The target is the addiction module toxin RelE, from bacteria.

Target sequence: MRVISRKILRDFYSIPKYSDSKIPIEVWFKETSKAFWKSPSDIKEKYRNASFLKDNRIIFNIHGNKYRLIVKIHYNLQTVFIRFIGTHEQYDKIDAEVI

Starting minibinder: MKLELDFPGAVSESGIIDTMEVKIIEPGVVRLSLEIDEDLEDDEVIDLFISGAKAVMKNPKSSKEKKKLAKKIYKALKKAKKTGKYTYRVINQ

Modelled complex:
């Protein structure tokens, strides 16, 4: 699938405090970029701990419970839009269904 | 919003390939359009259309004719991205 935008991910893990997110984020990015996911079931097979919200929104756990990645997926366009990347504390301050 | 992308390509017919409309606006010039409710940077617009064309090519439910058209569009888009020979516009309403 196409991930838009990789810059958001790079900006996050380039912050020294969040540098331990780099490898897990790059693993997720490579796996997602190669994938042809047609439905939530395809994603659940790979990412068992992901949370599925309305409007094709997905919350991934990155580096255990330390980071949350929220995306919106357009399956017909094979495109993944990055909506949020942050710590679980930062995640608690946003509304995942609308960000 | 509606996105329109114009690029060089040798496409014989106009049509619809899944969520994208294909028009021949003059000999050798193709227009793709799609509707989407996402924010995009300027350089991400062509990438979205490339991904959309690839999605049609890989979909088992696409007809042989749609896959053939999508493959031609995909190749033309990849070339257009490499050469920078494309324009786009945003149509609201």
């Amino acid at each position: 699938m196409r991930v838009i935008s990789r810059k958001i991910l790079r900006d996050f893990y380039s912050i020294p405090k969040y540098s331990d997110s780099k490898i897990p984020i790059e693993v997720w990015f490579k796996e997602t970029s190669k994938a042809f996911w047609k439905s939530p079931s395809d994603i659940k097979e790979k990412y068992r701990n992901a949370s599925f919200l309305k409007d094709n929104r997905i919350i991934f756990n990155i580096h255990g419970n330390k980071y949350r990645l929220i995306v919106k997926i357009h399956y017909n366009l094979q495109t993944v839009f990055i909506r949020f990347i942050g710590t679980h504390e930062q995640y608690d301050k946003i509304d995942a269904e609308v960000i | 919003m509606k996105l329109e992308l114009d690029f060089p390509g040798a496409v014989s017919e106009s049509g619809i390939i899944d969520t994208m409309e294909v028009k021949i606006i003059e000999p050798g010039v193709v227009r793709l359009s799609l509707e989407i409710d996402e924010d995009l940077e300027d350089d991400e617009v062509i990438d979205l259309f490339i991904s959309g064309a690839k999605a049609v090519m890989k979909n088992p439910k696409s007809s042989k004719e749609k896959k053939k058209l999508a493959k031609k569009i995909y190749k033309a888009l990849k070339k257009a991205k490499k050469t920078g020979k494309y324009t786009y516009r945003v149509i609201n309403q």

All structures and binding outcomes here are computed predictions, not measurements.

Trial 1. Would the L48I variant outcompete the starting design for the target?

Result: Plausibly not; they are predicted to be about evenly matched. In the binder's first helix, L48 rests against target L77 and T79, whereas isoleucine meets target I4 and F81. Trading one hydrophobic patch for another seems to gain little, and the start remains the working design.

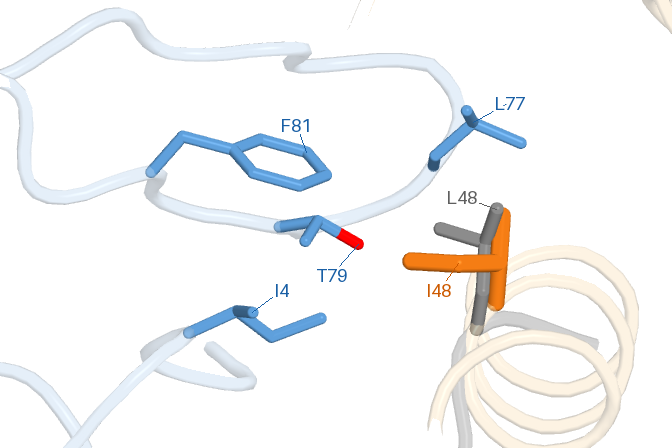
Binder edit L48I with target I4, L77, T79 and F81, showing the old side chain in gray, the new in orange and the target's residues in blue. Each close-up shows one of several predicted models, with close polar atoms joined by dashes; only those that persist from model to model count as bonds in the text.

Trial 2. May I ask whether D18G, T19E and G52Y together are bad news for binding?

Result: Yes, predicted binding is worse. Binder T19 packs against target N76, while binder D18 and G52 graze target N76 and L77, respectively. The variant cannot be placed reliably. Tyrosine may crowd the space beside L77, but no single edit can be blamed.

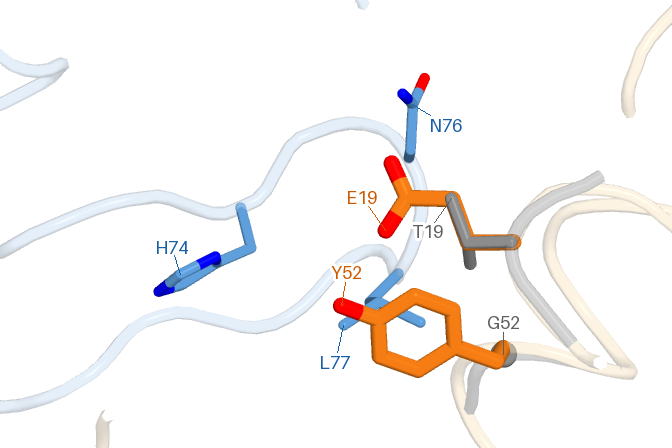
G52Y and T19E, laid onto the earlier design's pose, with target H74, N76 and L77.

Trial 3. Would you expect T19A to loosen this binder's hold on the target?

Result: No, the modelled hold is about the same. Alanine in this binder loop keeps the contact with target N76 and also reaches L77, suggesting that threonine's hydroxyl is dispensable. The edit is not kept.

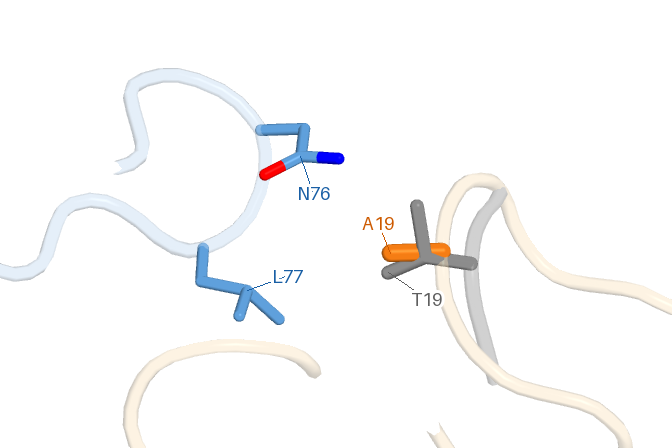
T19A beside target N76 and L77.

Trial 4. Would a variant with E44A, D47R and A55M outcompete the working design?

Result: No, it is predicted to lose by a wide margin. Along the first helix, binder E44 touches target I4 and hydrogen-bonds to S5, binder D47 forms a salt bridge with target R2, and binder A55 lies against target L77 and Q78. No dependable complex emerges after the edits. A lost hydrogen bond, repulsion between arginines and methionine's bulk could each contribute.

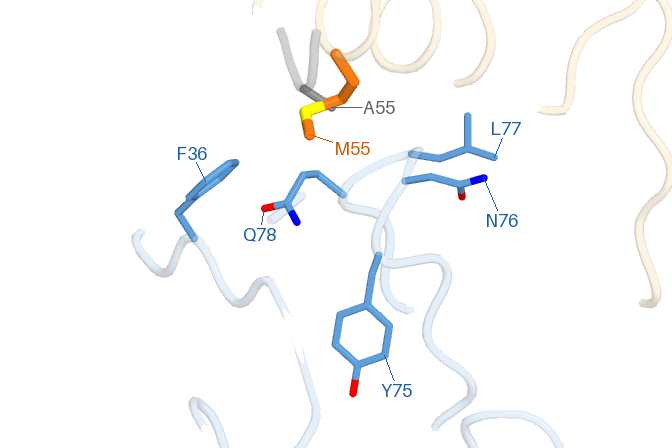
A55M with target F36, Y75, N76, L77 and Q78.

Trial 5. Is T19P bad news for binding?

Result: No, it is good news: predicted binding improves, and T19P enters the working design. Threonine contacts target N76, while proline lies against both N76 and L77. Alanine reaches the same residues without benefit, so the gain may come from proline's ring stiffening the binder loop or fitting more snugly.

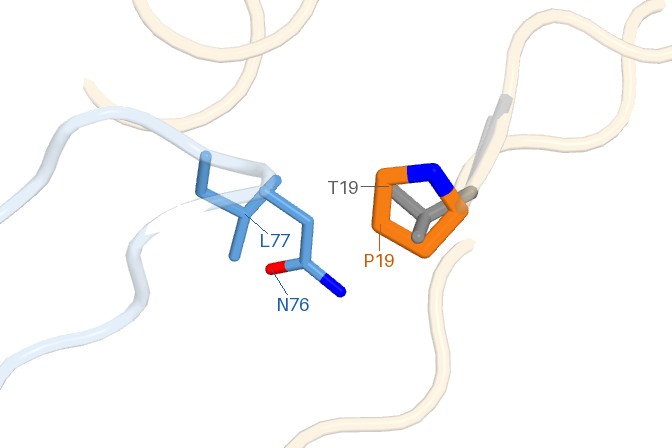
T19P beside target N76 and L77.

Trial 6. Would you expect I36S to loosen the binder's hold?

Result: Yes, the computed hold loosens greatly. From the binder's fourth strand, I36 covers the rings of target H74 and F81. With serine there is no convincing placement, probably because so small and polar a side chain cannot replace that hydrophobic cover.

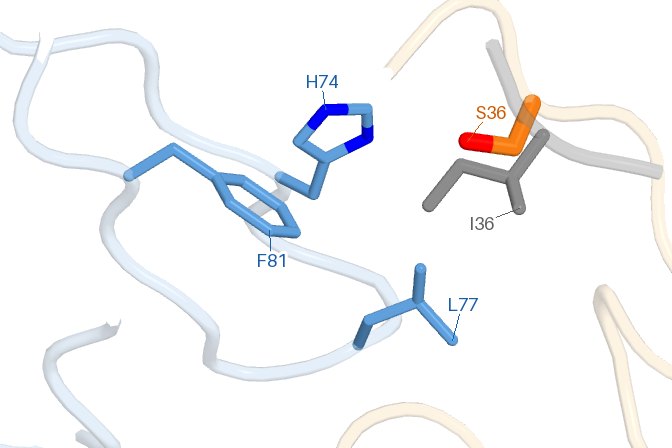
I36S with target H74, L77 and F81.

Trial 7. Would the S51L variant outcompete the working design?

Result: No, it is expected to lose heavily. In the binder's first helix, S51 hydrogen-bonds to target T79 and the backbone of L77 and Q78. Leucine has no hydroxyl and needs more room, which may explain why the variant finds no reliable fit.

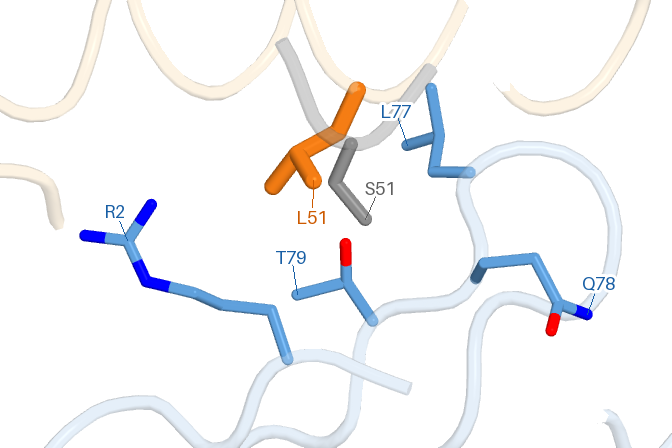
S51L with target R2, L77, Q78 and T79.

Trial 8. May I ask whether K23S, G52V and K58R are bad news for binding?

Result: Yes, predicted binding is far worse. Binder K23, in the third strand, has no lasting target contact; binder G52 brushes target N76 and L77, and binder K58 leans on target F36. The variant's placement is uncertain. Valine may crowd a spot suited to glycine, though that edit is not isolated.

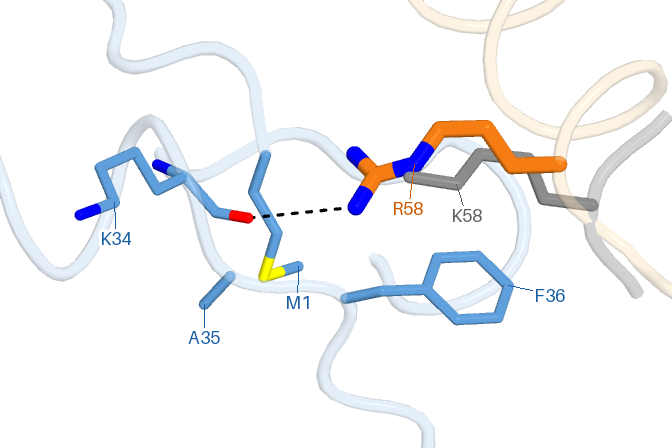
K58R with target M1, K34, A35 and F36.

Trial 9. Would you expect A55N to loosen the binder's hold?

Result: Yes, the predicted hold loosens. Binder A55 nestles against target L77 and Q78. Asparagine retains Q78 but trades L77 for target N76, hydrogen-bonding to its backbone. The new bond apparently fails to repay the lost nonpolar contact and the cost of stripping water from an amide.

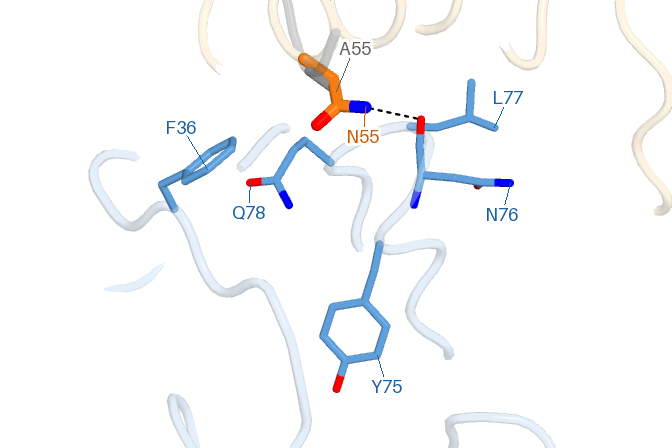
A55N with target F36, Y75, N76, L77 and Q78.

Trial 10. Would the E38L variant outcompete the working design?

Result: No, it is predicted to fall far behind. From a binder loop, E38 forms salt bridges with target K72 and R83, hydrogen-bonds to H74, and lies against H74 and F81. Leucine yields no trustworthy complex. It could offer packing but neither charge nor side-chain hydrogen bonds, so the carboxylate seems to matter.

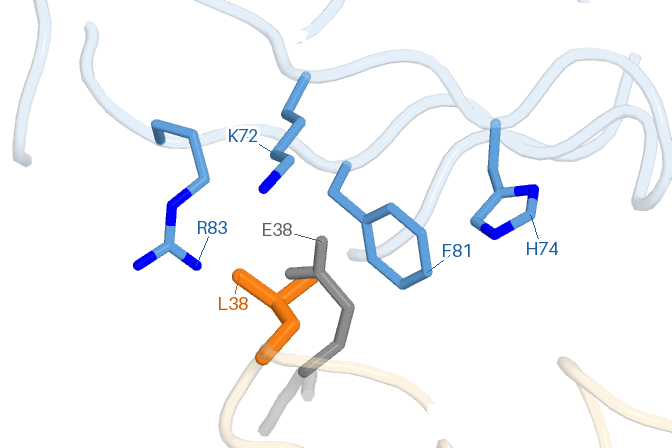
E38L with target K72, H74, F81 and R83.

Trial 11. Are P19A, E44H and K66E together bad news for binding?

Result: Yes, computed binding is worse. Alanine at binder position 19 only grazes target N76 and L77, where proline sits closely. Binder H44 touches target I4 as glutamate does, and position 66, in the binder's second helix, has no stable contact either way. Losing proline is a plausible cause, consistent with trials 3 and 5, although the other edits may contribute.

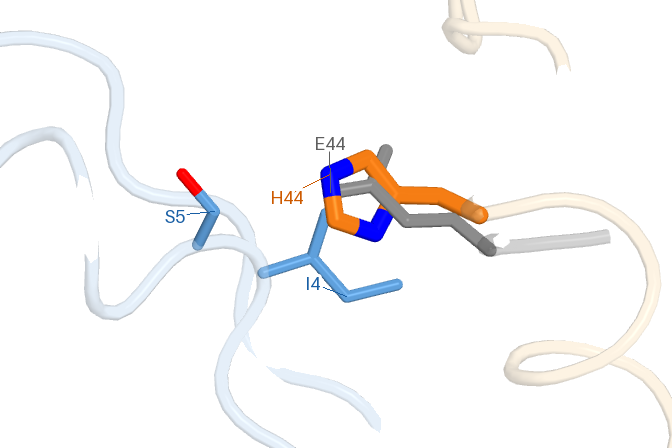
E44H beside target I4 and S5.

Trial 12. Would you expect P19S, D47G and A55G to loosen the binder's hold?

Result: Yes, the modelled hold is far looser. Binder S19 loses target N76 and L77, binder G55 only skims target N76 and Q78, and binder G47 hydrogen-bonds to target R2 through its backbone. The binder shifts: its F7, G9 and A10 gain contacts, while its L34 leaves target L77 and its I36 leaves target H74 and F81. That lost packing may explain the drop, without identifying which edit triggers it.

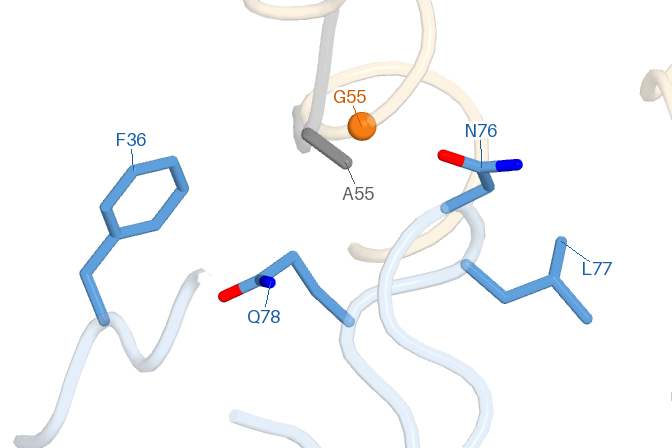
A55G with target F36, N76, L77 and Q78.

Trial 13. Would a variant with D6S, P19K and G52V outcompete the working design?

Result: No, it is expected to lose badly. Binder D6, in the first strand, makes no persistent contact, but P19 and G52 both face target N76 and L77. The variant has no dependable placement, perhaps because a long lysine and a branched valine disturb the same close-fitting patch.

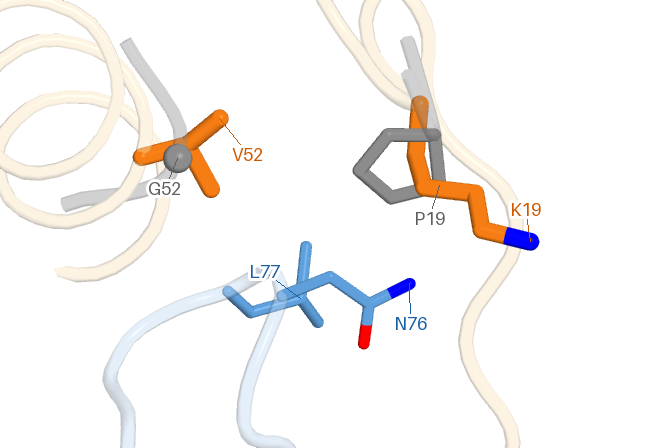
P19K and G52V beside target N76 and L77.

Trial 14. May I ask whether E38F, S51H and A55L are bad news for binding?

Result: Yes, predicted binding falls sharply. The edits remove the binder's charge facing target K72 and R83, replace its hydroxyl at target T79 with a ring, and add bulk against target L77 and Q78. No reliable complex results. Each position has already proved sensitive alone, so any could contribute.

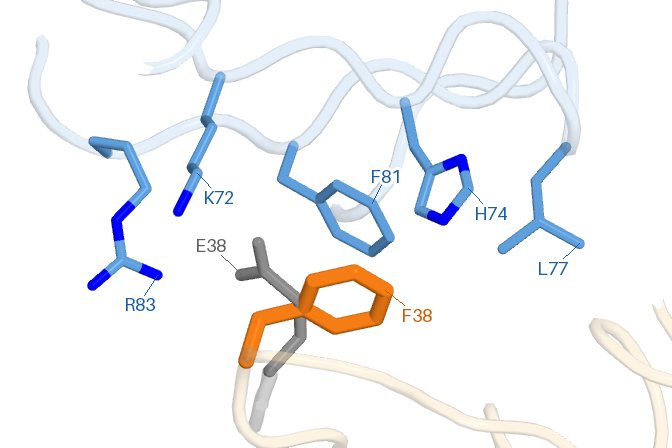
E38F with target K72, H74, L77, F81 and R83.

Trial 15. Would you expect D47G alone to loosen the binder's hold?

Result: No, the predicted hold tightens, and D47G joins the working design. Before the edit, binder D47 touches target R2, though without the salt bridge seen at the start. Glycine hydrogen-bonds to R2 through its backbone, and binder S51 gains packing against R2. Removing the side chain may let the arginine settle closer to the helix. The loss in trial 12 therefore probably reflects the other edits or their combination with this one.

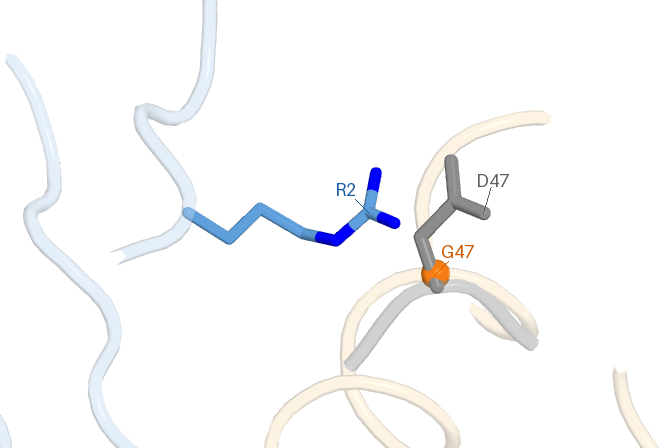
D47G beside target R2.

Trial 16. Would a variant with D18S, K58I and K66E outcompete the working design?

Result: Yes, it is predicted to win, and all three edits are kept. Like lysine, binder I58 touches target F36, but it adds packing against target Q78 and a backbone hydrogen bond to target K38. Binder K54 also reaches F36, while binder S51 loses its bond to the Q78 backbone. Binder S18 only grazes target N76, as aspartate does, and binder E66 has no lasting contact. The contacts point to isoleucine's nonpolar fit, but its effect is not isolated.

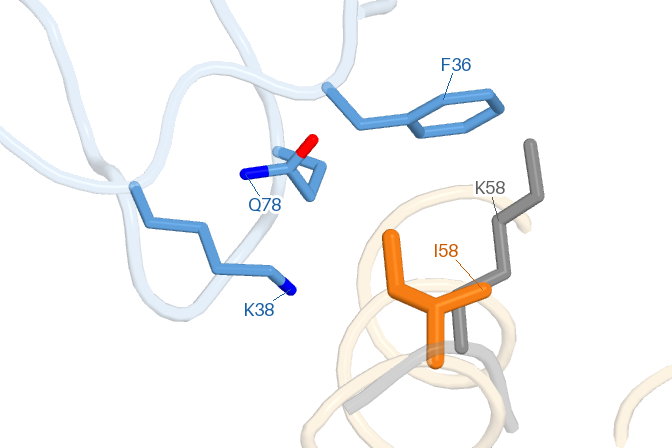
K58I with target F36, K38 and Q78.

The best design overall carries D18S, T19P, D47G, K58I and K66E. It is predicted to bind far better than the start, with a confidently modelled interface.

Final minibinder: MKLELDFPGAVSESGIISPMEVKIIEPGVVRLSLEIDEDLEDDEVIGLFISGAKAVMINPKSSKEEKKLAKKIYKALKKAKKTGKYTYRVINQ

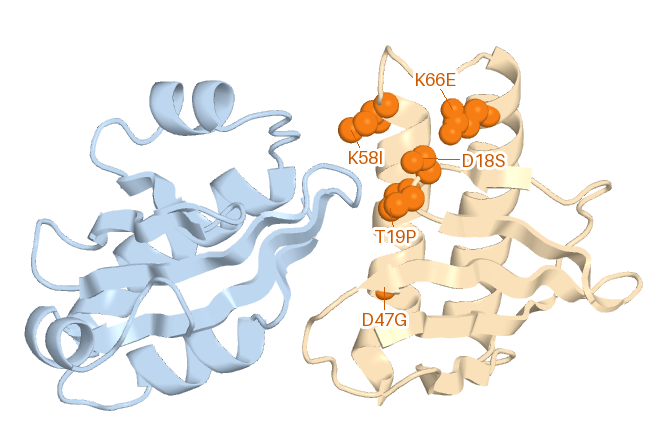
The whole final complex, with the target pale blue, the binder pale orange and side chains that differ from the start as orange spheres.

Against RelE, the predictions favor a binder that covers the target's I4, H74, L77 and F81 with nonpolar side chains while satisfying the polar groups nearby. Single edits point most strongly to three binder anchors: hydrophobic I36 on target H74 and F81, acidic E38 at target H74 and R83, and small, hydroxyl-bearing S51 at target T79 and the L77 backbone. Binder L34, L40 and L48 complete the cover, with isoleucine serving about equally at 48.

Around this core, the predictions favor proline at binder position 19 against target N76 and L77, glycine at 47 beside target R2, and alanine at 55 against target L77 and Q78. Isoleucine at 58, against target F36, and glycine at 52 also look suitable, though that evidence comes only from combined edits. They argue against a small polar residue at 36, removing the charge at 38, adding bulk at 51, or trading the nonpolar fit at 55 for a hydrogen bond.